A nanobody against the bacterial UPF0102 protein TAGGR_1380

Our target, TAGGR_1380, has this sequence: MGRIDTGKEGEKLAIDYLLARGYKILEKNFRTNFGEIDIIAKHGKYIVIIEVKRRISENFGSPEIAVNQRKQEKLKKLALYYLCKLGKDYPVRFDVIAIKDKQIVHIENAFY

And here is the starting nanobody, numbered sequentially along its chain: QVQLVESGGGLVQAGDSLRLSCAASGRTDDIYIMGWFRQAPGKERERVASINWEDGSTDYADSVKGRFTISRDNAKRTLYLQMNTLKPEDTAVYYCAALGYNFRRYWGQGTQVTVSS

A model of the two together, with the target as the first chain:
């Protein structure tokens, strides 16, 4: 513990939260040459692409749970890359898990 | 809509080579990534290889690495699968697939590849 990697700590909290709510974790840190998805999970019939946002200095203004347009486009392309590996068709959902003061806010369908 | 038509399947002997083609037509500017899948009798459909239509990057299943090569001809909107050193376990129906930016996946009808010993 003590020598905590803040990035990995946040991802573990998100995973524990998701498991407690019936999600199945399919991938952690799914990586390609052009980017990475923090968590890929399954919930019901959906494949859920999850961006984990850790507390950022609130001094910079924008809500820390927002995903800017460029990141949204990147995540969509990464999701397509993952889906093309699967032999079945699944509906896809994009979620954000924001970690704020040791609390989790889970935004389902954060963008389309 | 995108339509996919496979060709090039057949019966070959172990060790032979075979080249599959997949012609894409329709609204092909909507394609983000294309690939080949295969399904043997009684098995689930599995990915063989894929190619990102924007940048040409490729990915392969471990079982075919070094033996199969995916490639494309953007001008003709055609996807290829060169299959070398074929083995009986490569016997399957091979499907061309395209995944669009709208998250819609398109499948061809499939072409049978049978590898005898």

The site centers on a target helix running through Lys76, Leu80 and Cys84, followed by a loop carrying Gly87 and Asp89, with strand residues Val92 and Phe94 alongside. The nanobody meets it with both its CDR loops and its framework. Every structure and binding effect we discuss is computed, and none is measured. We compare each variant with the best design so far, initially the starting one.

Variant 1. We begin with E54Y and F103D. The binder's Glu54, in CDR2, forms a salt bridge with target Lys77, while Phe103, in CDR3, nestles among target Lys76, Ala79, Leu80, Leu83, Val92 and Phe94. The pair is disfavored by the calculation. The nanobody docks differently, with Tyr54 finding no lasting partner and Asp103 near the target's similarly charged Glu64. A carboxylate probably suits the ring's largely hydrophobic site poorly, though the salt bridge is lost too.

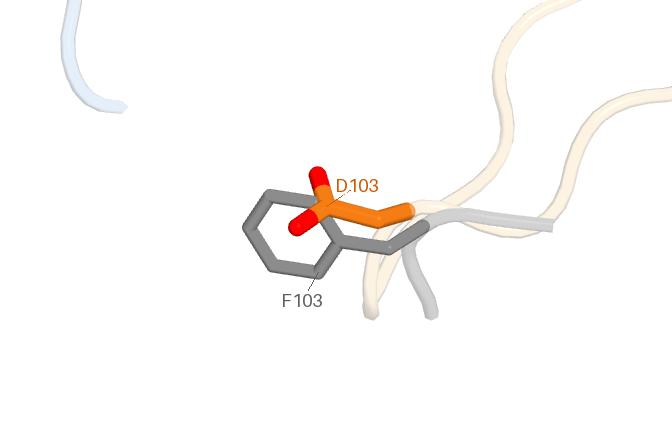
F103D, with the old binder laid onto the new pose and no target residue near enough to draw; close-ups show old side chains gray, new ones orange and target residues blue. Throughout, dashed lines are the polar contacts of just the one model drawn; the description keeps to bonds found in a majority of the models.

Variant 2. Next come Y32M and I33V in CDR1, where Tyr32 rests on target Leu80 and Ile33 on target Cys84. The calculation strongly disfavors them and yields no reliable binding arrangement. Losing a ring and shortening its neighbor may leave too little surface against the helix.

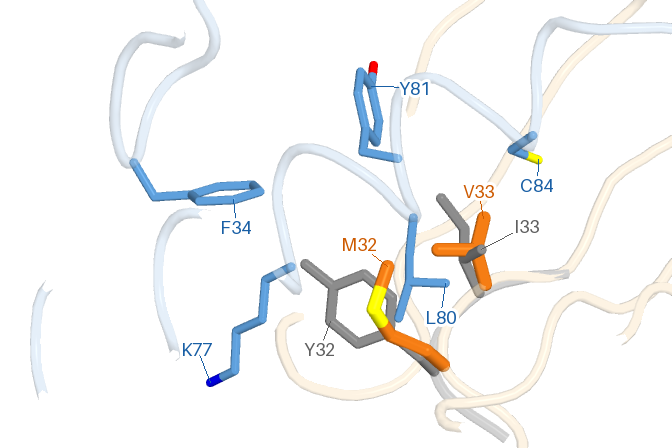
Y32M and I33V beside target Leu80, Tyr81 and Cys84.

Variant 3. L99K and F103V alter CDR3, replacing the ring at 103 and a leucine that touches target Leu80, Leu83 and Cys84. Together they are predicted to be very harmful. No convincing complex emerges. Lysine brings charge to a greasy surface and valine has little reach, so either could be responsible.

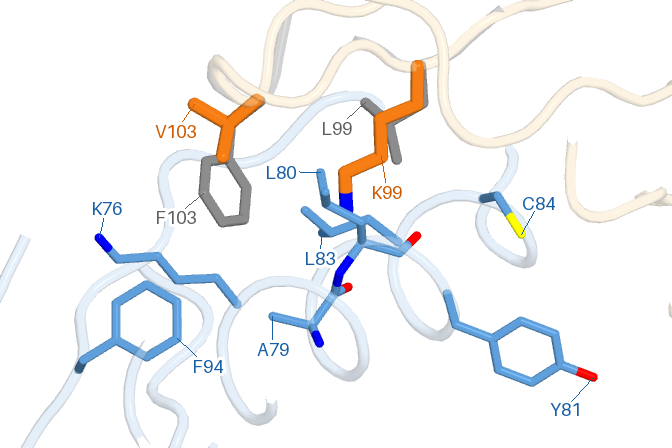
L99K and F103V laid onto the earlier pose, near target Leu80, Leu83, Cys84 and Phe94.

Variant 4. Y32Q and L99T put polar groups at binder positions that both contact target Leu80. This variant is heavily disfavored by the calculation. Both new residues still reach Leu80, joined by the binder's Ile33, but Thr99 loses target Leu83 and Cys84. Polar side chains plausibly make a poorer cover for this hydrophobic patch.

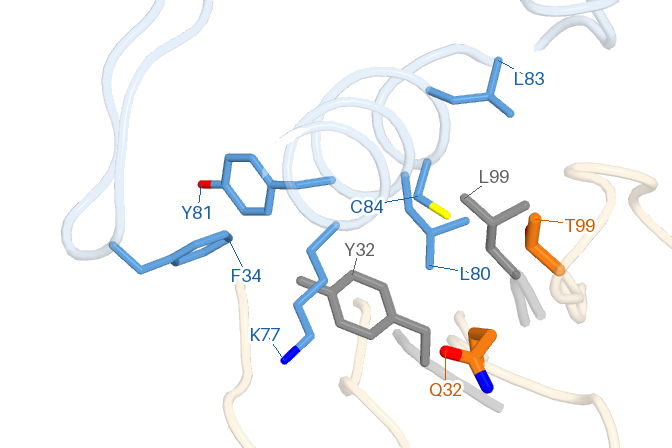
Y32Q and L99T around target Leu80, Leu83 and Cys84.

Variant 5. Now take R105T alone. This CDR3 arginine hydrogen-bonds to the target backbone at Leu83 and Leu86 and forms a salt bridge with Asp89. The mutation is predicted to be harmful. Thr105 hydrogen-bonds to Asp89, and binder Glu44 pairs with target Lys88, but framework Trp107 loses its bond to Asp89 and Phe37 its contact with Leu86. Threonine may be too short to replace what arginine supplies.

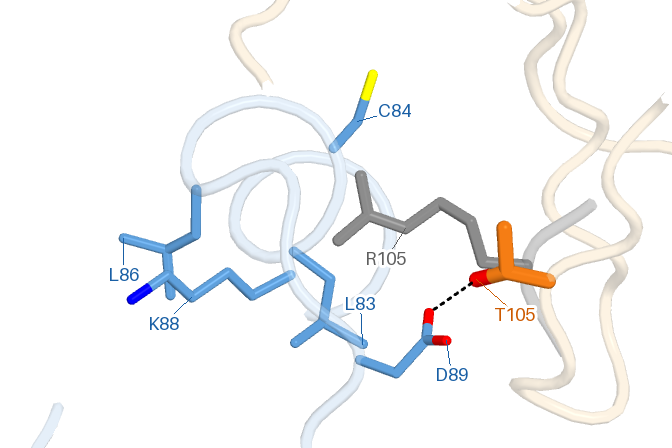
R105T beside target Leu83, Leu86 and Asp89.

Variant 6. Y32F removes the hydroxyl from the ring on target Leu80, and D59L replaces a CDR2 aspartate that grazes target Tyr81. The calculation disfavors the combination. Phe32 actually spreads across target Lys77, Leu80 and Tyr81, whereas Leu59 makes no consistent contact. That casts suspicion on Leu59 without isolating it.

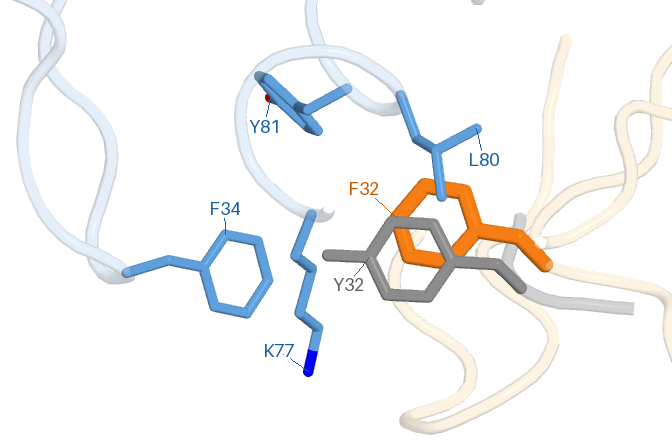
Y32F with target Phe34, Lys77, Leu80 and Tyr81.

Variant 7. D55S changes a CDR2 residue with no regular target partner, and R105M replaces the arginine bonded to target Leu83, Leu86 and Asp89. The pair is favored by the calculation and becomes the best design so far. Ser55 stays uninvolved, while Met105 lies against target Gly87. Framework Phe37 and Arg47 gain target Cys84, although the Phe37 contact with Leu86 and the Trp107 bond to Asp89 disappear. Methionine's long, flexible chain may fit this loop where threonine falls short, but Ser55 could also contribute.

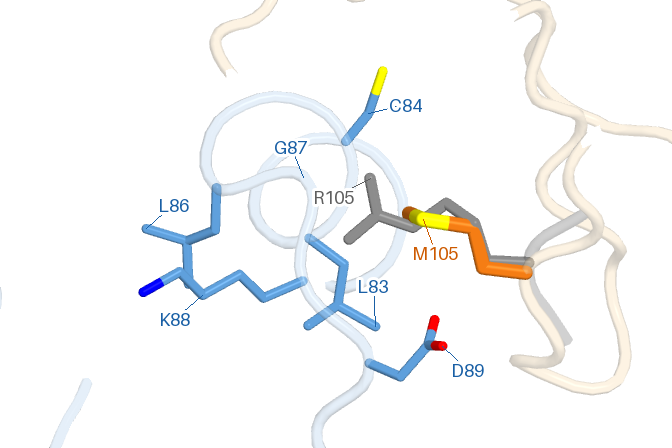
R105M among target Leu83, Leu86, Gly87, Lys88 and Asp89.

Variant 8. Keeping those mutations, we add L99V, shortening the side chain on target Leu80, Leu83 and Cys84. It is predicted to be helpful, and we carry it forward. Val99 retains Leu80 and Cys84 and gives up Leu83, so added contact cannot explain the gain. Perhaps a compact hydrophobic group lets the helix sit more comfortably; the similarly sized threonine, tried in a pair, is polar.

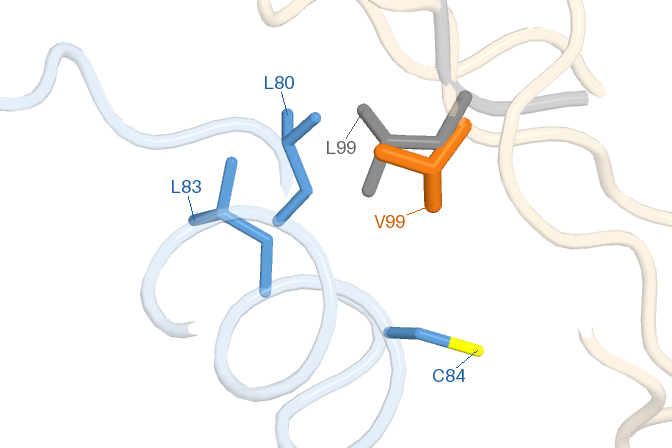
L99V facing target Leu80, Leu83 and Cys84.

Variant 9. Consider Y32V with M105L. At this stage Tyr32 touches target Lys77 and Leu80, and Met105 touches Gly87 and Lys88. The calculation strongly disfavors this variant. Val32 keeps only Leu80, while Leu105 meets Leu83 and Gly87 and makes a backbone hydrogen bond with Asp89. Other binder residues gain hydrophobic contacts, but Glu54 loses its salt bridge and Val99 leaves target Cys84. The missing ring at 32 is a plausible cause, though not an isolated one.

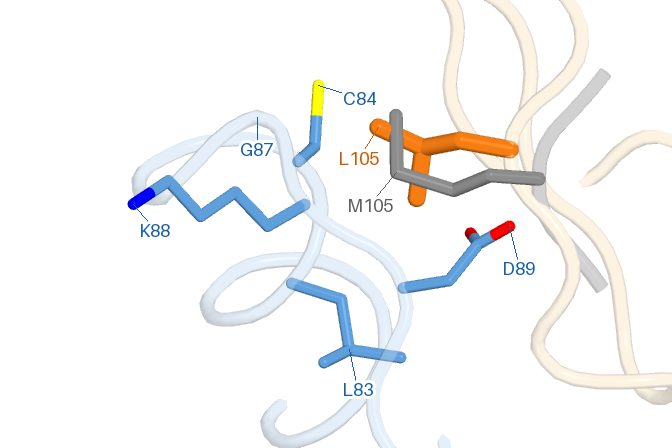
M105L near target Leu83, Gly87, Lys88 and Asp89.

Variant 10. G100R and R104W enlarge CDR3 residues: Gly100 just brushes target Leu80, and Arg104 has no stable partner. The predicted effect is very harmful. The complex is too uncertain to read contacts from, but added bulk or the loss of glycine's flexibility could distort the loop carrying Phe103.

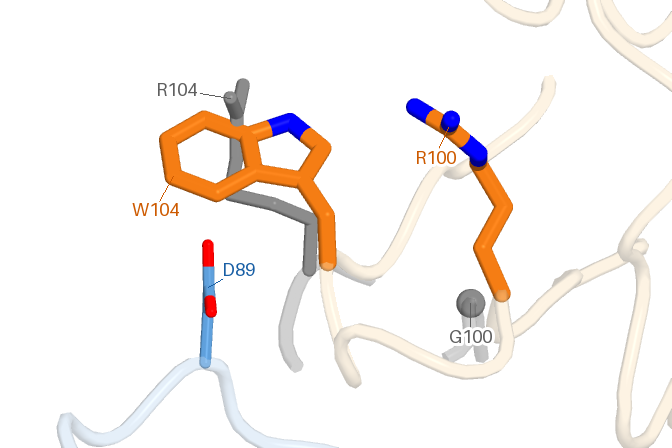
G100R and R104W laid onto the earlier pose, with target Asp89.

Variant 11. S50T adds a methyl group to a CDR2 residue skimming target Cys84, while F103N replaces the ring now touching target Lys76, Leu80, Val92 and Phe94. They are strongly disfavored by the calculation. No dependable docking appears. A small polar amide probably substitutes badly for the ring, though Thr50 may share the blame.

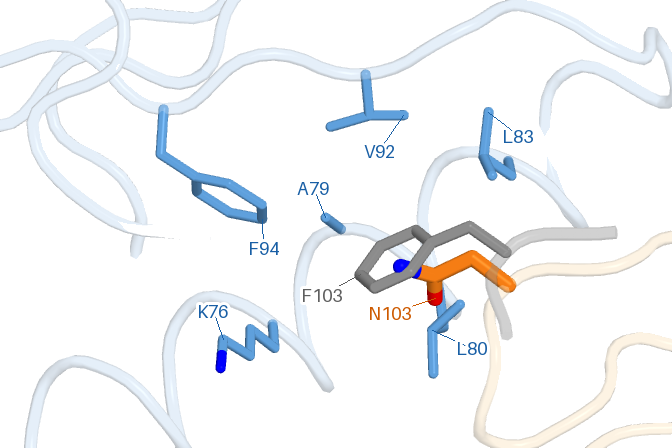
F103N laid onto the earlier pose, among target Lys76, Leu80, Val92 and Phe94.

Variant 12. Here we have D59N and F103L. Binder Asp59 now hydrogen-bonds to target Tyr81 and leans against it, and Phe103 spans helix and strand. The calculation disfavors this pair by a wide margin. Asn59 scarcely reaches Tyr81, Leu103 keeps only target Leu80 and Phe94, and the Glu54 salt bridge goes. A new backbone bond between binder Met105 and target Asp89 apparently cannot compensate.

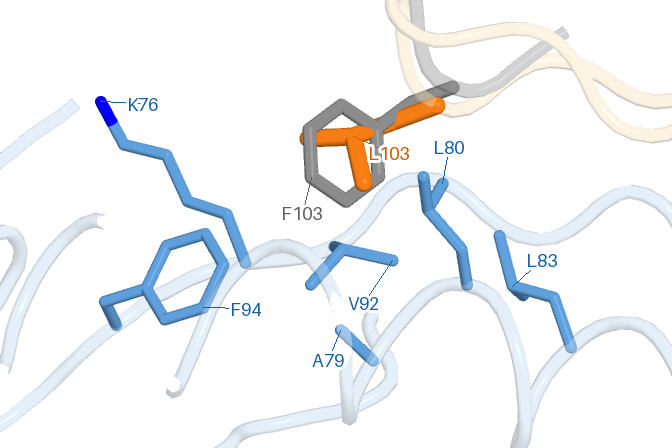
F103L beside target Lys76, Leu80, Val92 and Phe94.

Variant 13. Y32F now comes with N52I. Tyr32 contacts target Lys77 and Leu80, while Asn52, in CDR2, has no persistent contact. The combination is predicted to be helpful and becomes the best design so far. Phe32 adds target Tyr81, Ile52 settles against target Phe34 and Tyr81, and binder Ser57 hydrogen-bonds to target Asn33. This wider hydrophobic footprint likely outweighs losing the Glu54 salt bridge and Asp59's packing against Tyr81. We cannot divide the credit between the mutations.

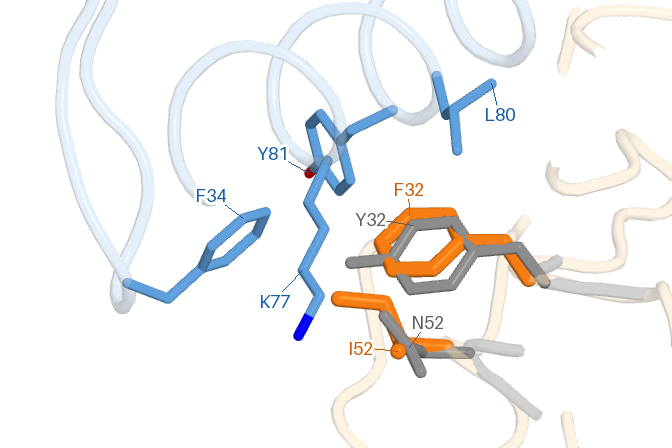
Y32F and N52I with target Phe34, Lys77, Leu80 and Tyr81.

Variant 14. M34F changes the binder's Met34, a CDR1 residue without sustained target contact. It is predicted to be harmless but brings no advantage, so methionine stays. The new ring also remains out of contact, which probably explains the indifference, although binder Arg47 picks up target Cys84.

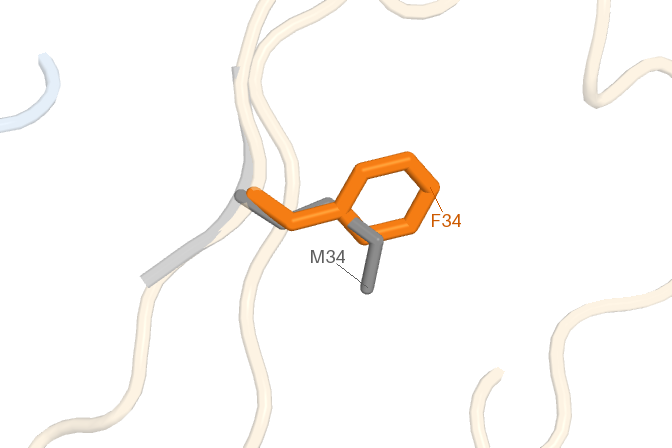
M34F, with no target residue close enough to draw.

Variant 15. R104L removes a CDR3 charge that only glances off target Asp89. The calculation is essentially neutral, and we retain arginine. Leu104 finds no regular partner, and binder Met105 loses contact with Asp89, suggesting that neither touch matters much.

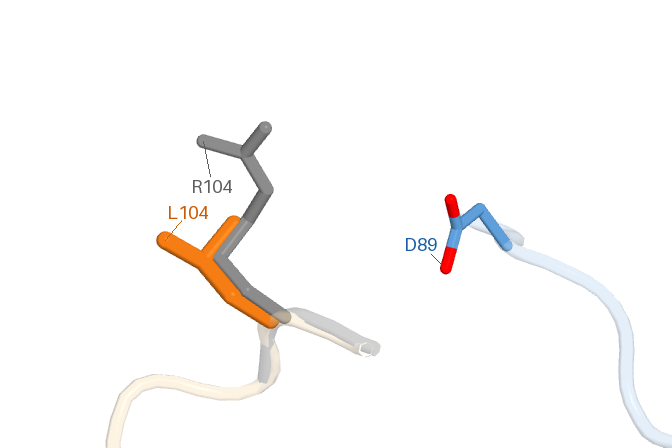
R104L near target Asp89.

Variant 16. I33L rearranges the binder side chain lying on target Tyr81 and Cys84, and F103I replaces the ring among target Lys76, Ala79, Leu80, Val92 and Phe94. This is predicted to be highly harmful. Leu33 preserves its partners, but Ile103 holds only Leu80. Despite new contacts elsewhere, including binder Phe32 with target Phe34, the retreat from the strand seems the likelier cause.

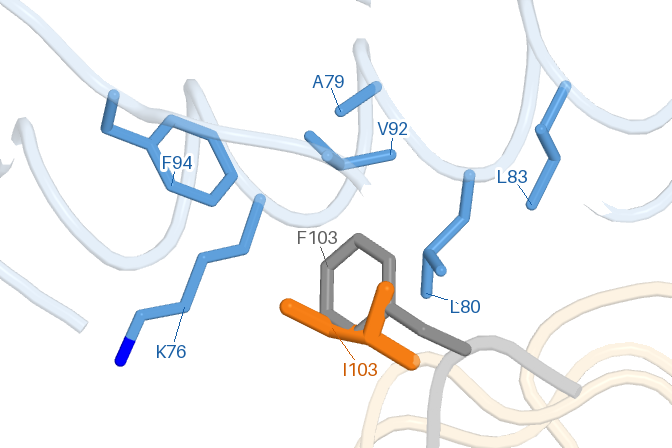
F103I among target Lys76, Ala79, Leu80, Val92 and Phe94.

Variant 17. R104N puts a small amide in place of the arginine at the fringe of target Asp89. The mutation is predicted to be harmless, with no gain, and is not kept. Like leucine, asparagine makes no lasting contact, consistent with a peripheral position.

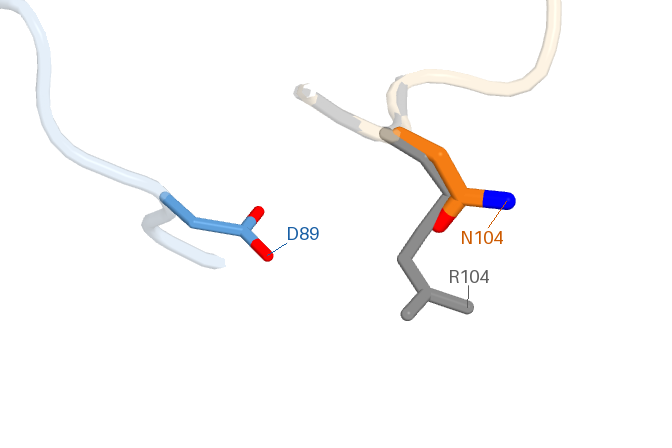
R104N near target Asp89.

Variant 18. F103L, by itself, changes the residue linking target Lys76, Ala79 and Leu80 with Val92 and Phe94. It is disfavored by the calculation. Leu103 touches only Leu80, while binder Tyr101 gains target Lys77. This isolates position 103 and suggests that hydrophobicity alone is insufficient: the ring's size and flat shape seem to matter.

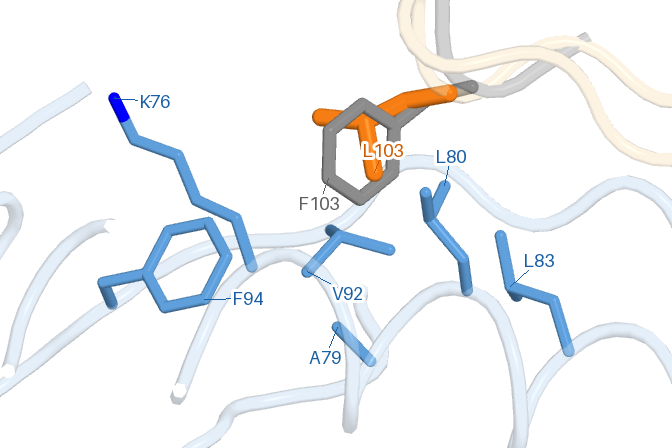
F103L with target Lys76, Ala79, Leu80, Val92 and Phe94.

The best design overall is variant 13, carrying Y32F, N52I, D55S, L99V and R105M. The calculation strongly favors it over the start and is confident of its interface. Its sequence is: QVQLVESGGGLVQAGDSLRLSCAASGRTDDIFIMGWFRQAPGKERERVASIIWESGSTDYADSVKGRFTISRDNAKRTLYLQMNTLKPEDTAVYYCAAVGYNFRMYWGQGTQVTVSS

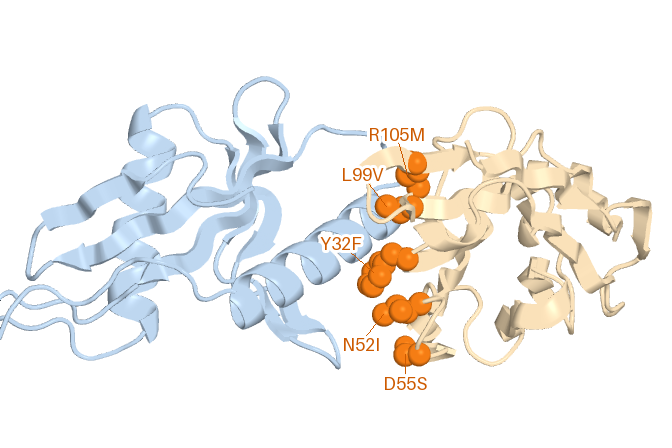
The final complex, with the target pale blue, the binder pale orange and side chains that differ from the start as orange spheres.

So what does this target want from a binder? The predictions favor hydrophobic coverage of its helix, above all Phe103 reaching from target Leu80 to Val92 and Phe94. They favor a compact valine at binder position 99, over Leu80 and Cys84. They also favor an aromatic ring at 32, with isoleucines at 33 and 52, gathered around target Tyr81, with Ile52 extending to target Phe34. At the edges, binder Asp59 and Ser57 supply hydrogen bonds to target Tyr81 and Asn33, while flexible Met105 and framework Phe37 and Trp107 cover target Gly87. Evidence for most of these choices comes from paired mutations or contacts alone.

The predictions argue against smaller or polar replacements at binder position 103, polar or charged groups at 99, losing the ring at 32, threonine at 105, and enlarging 100 and 104 together. Binder positions 34 and 104 tolerate the single changes tried, and the starting salt bridges to target Lys77 and Asp89 appear dispensable when the surrounding surfaces fit well.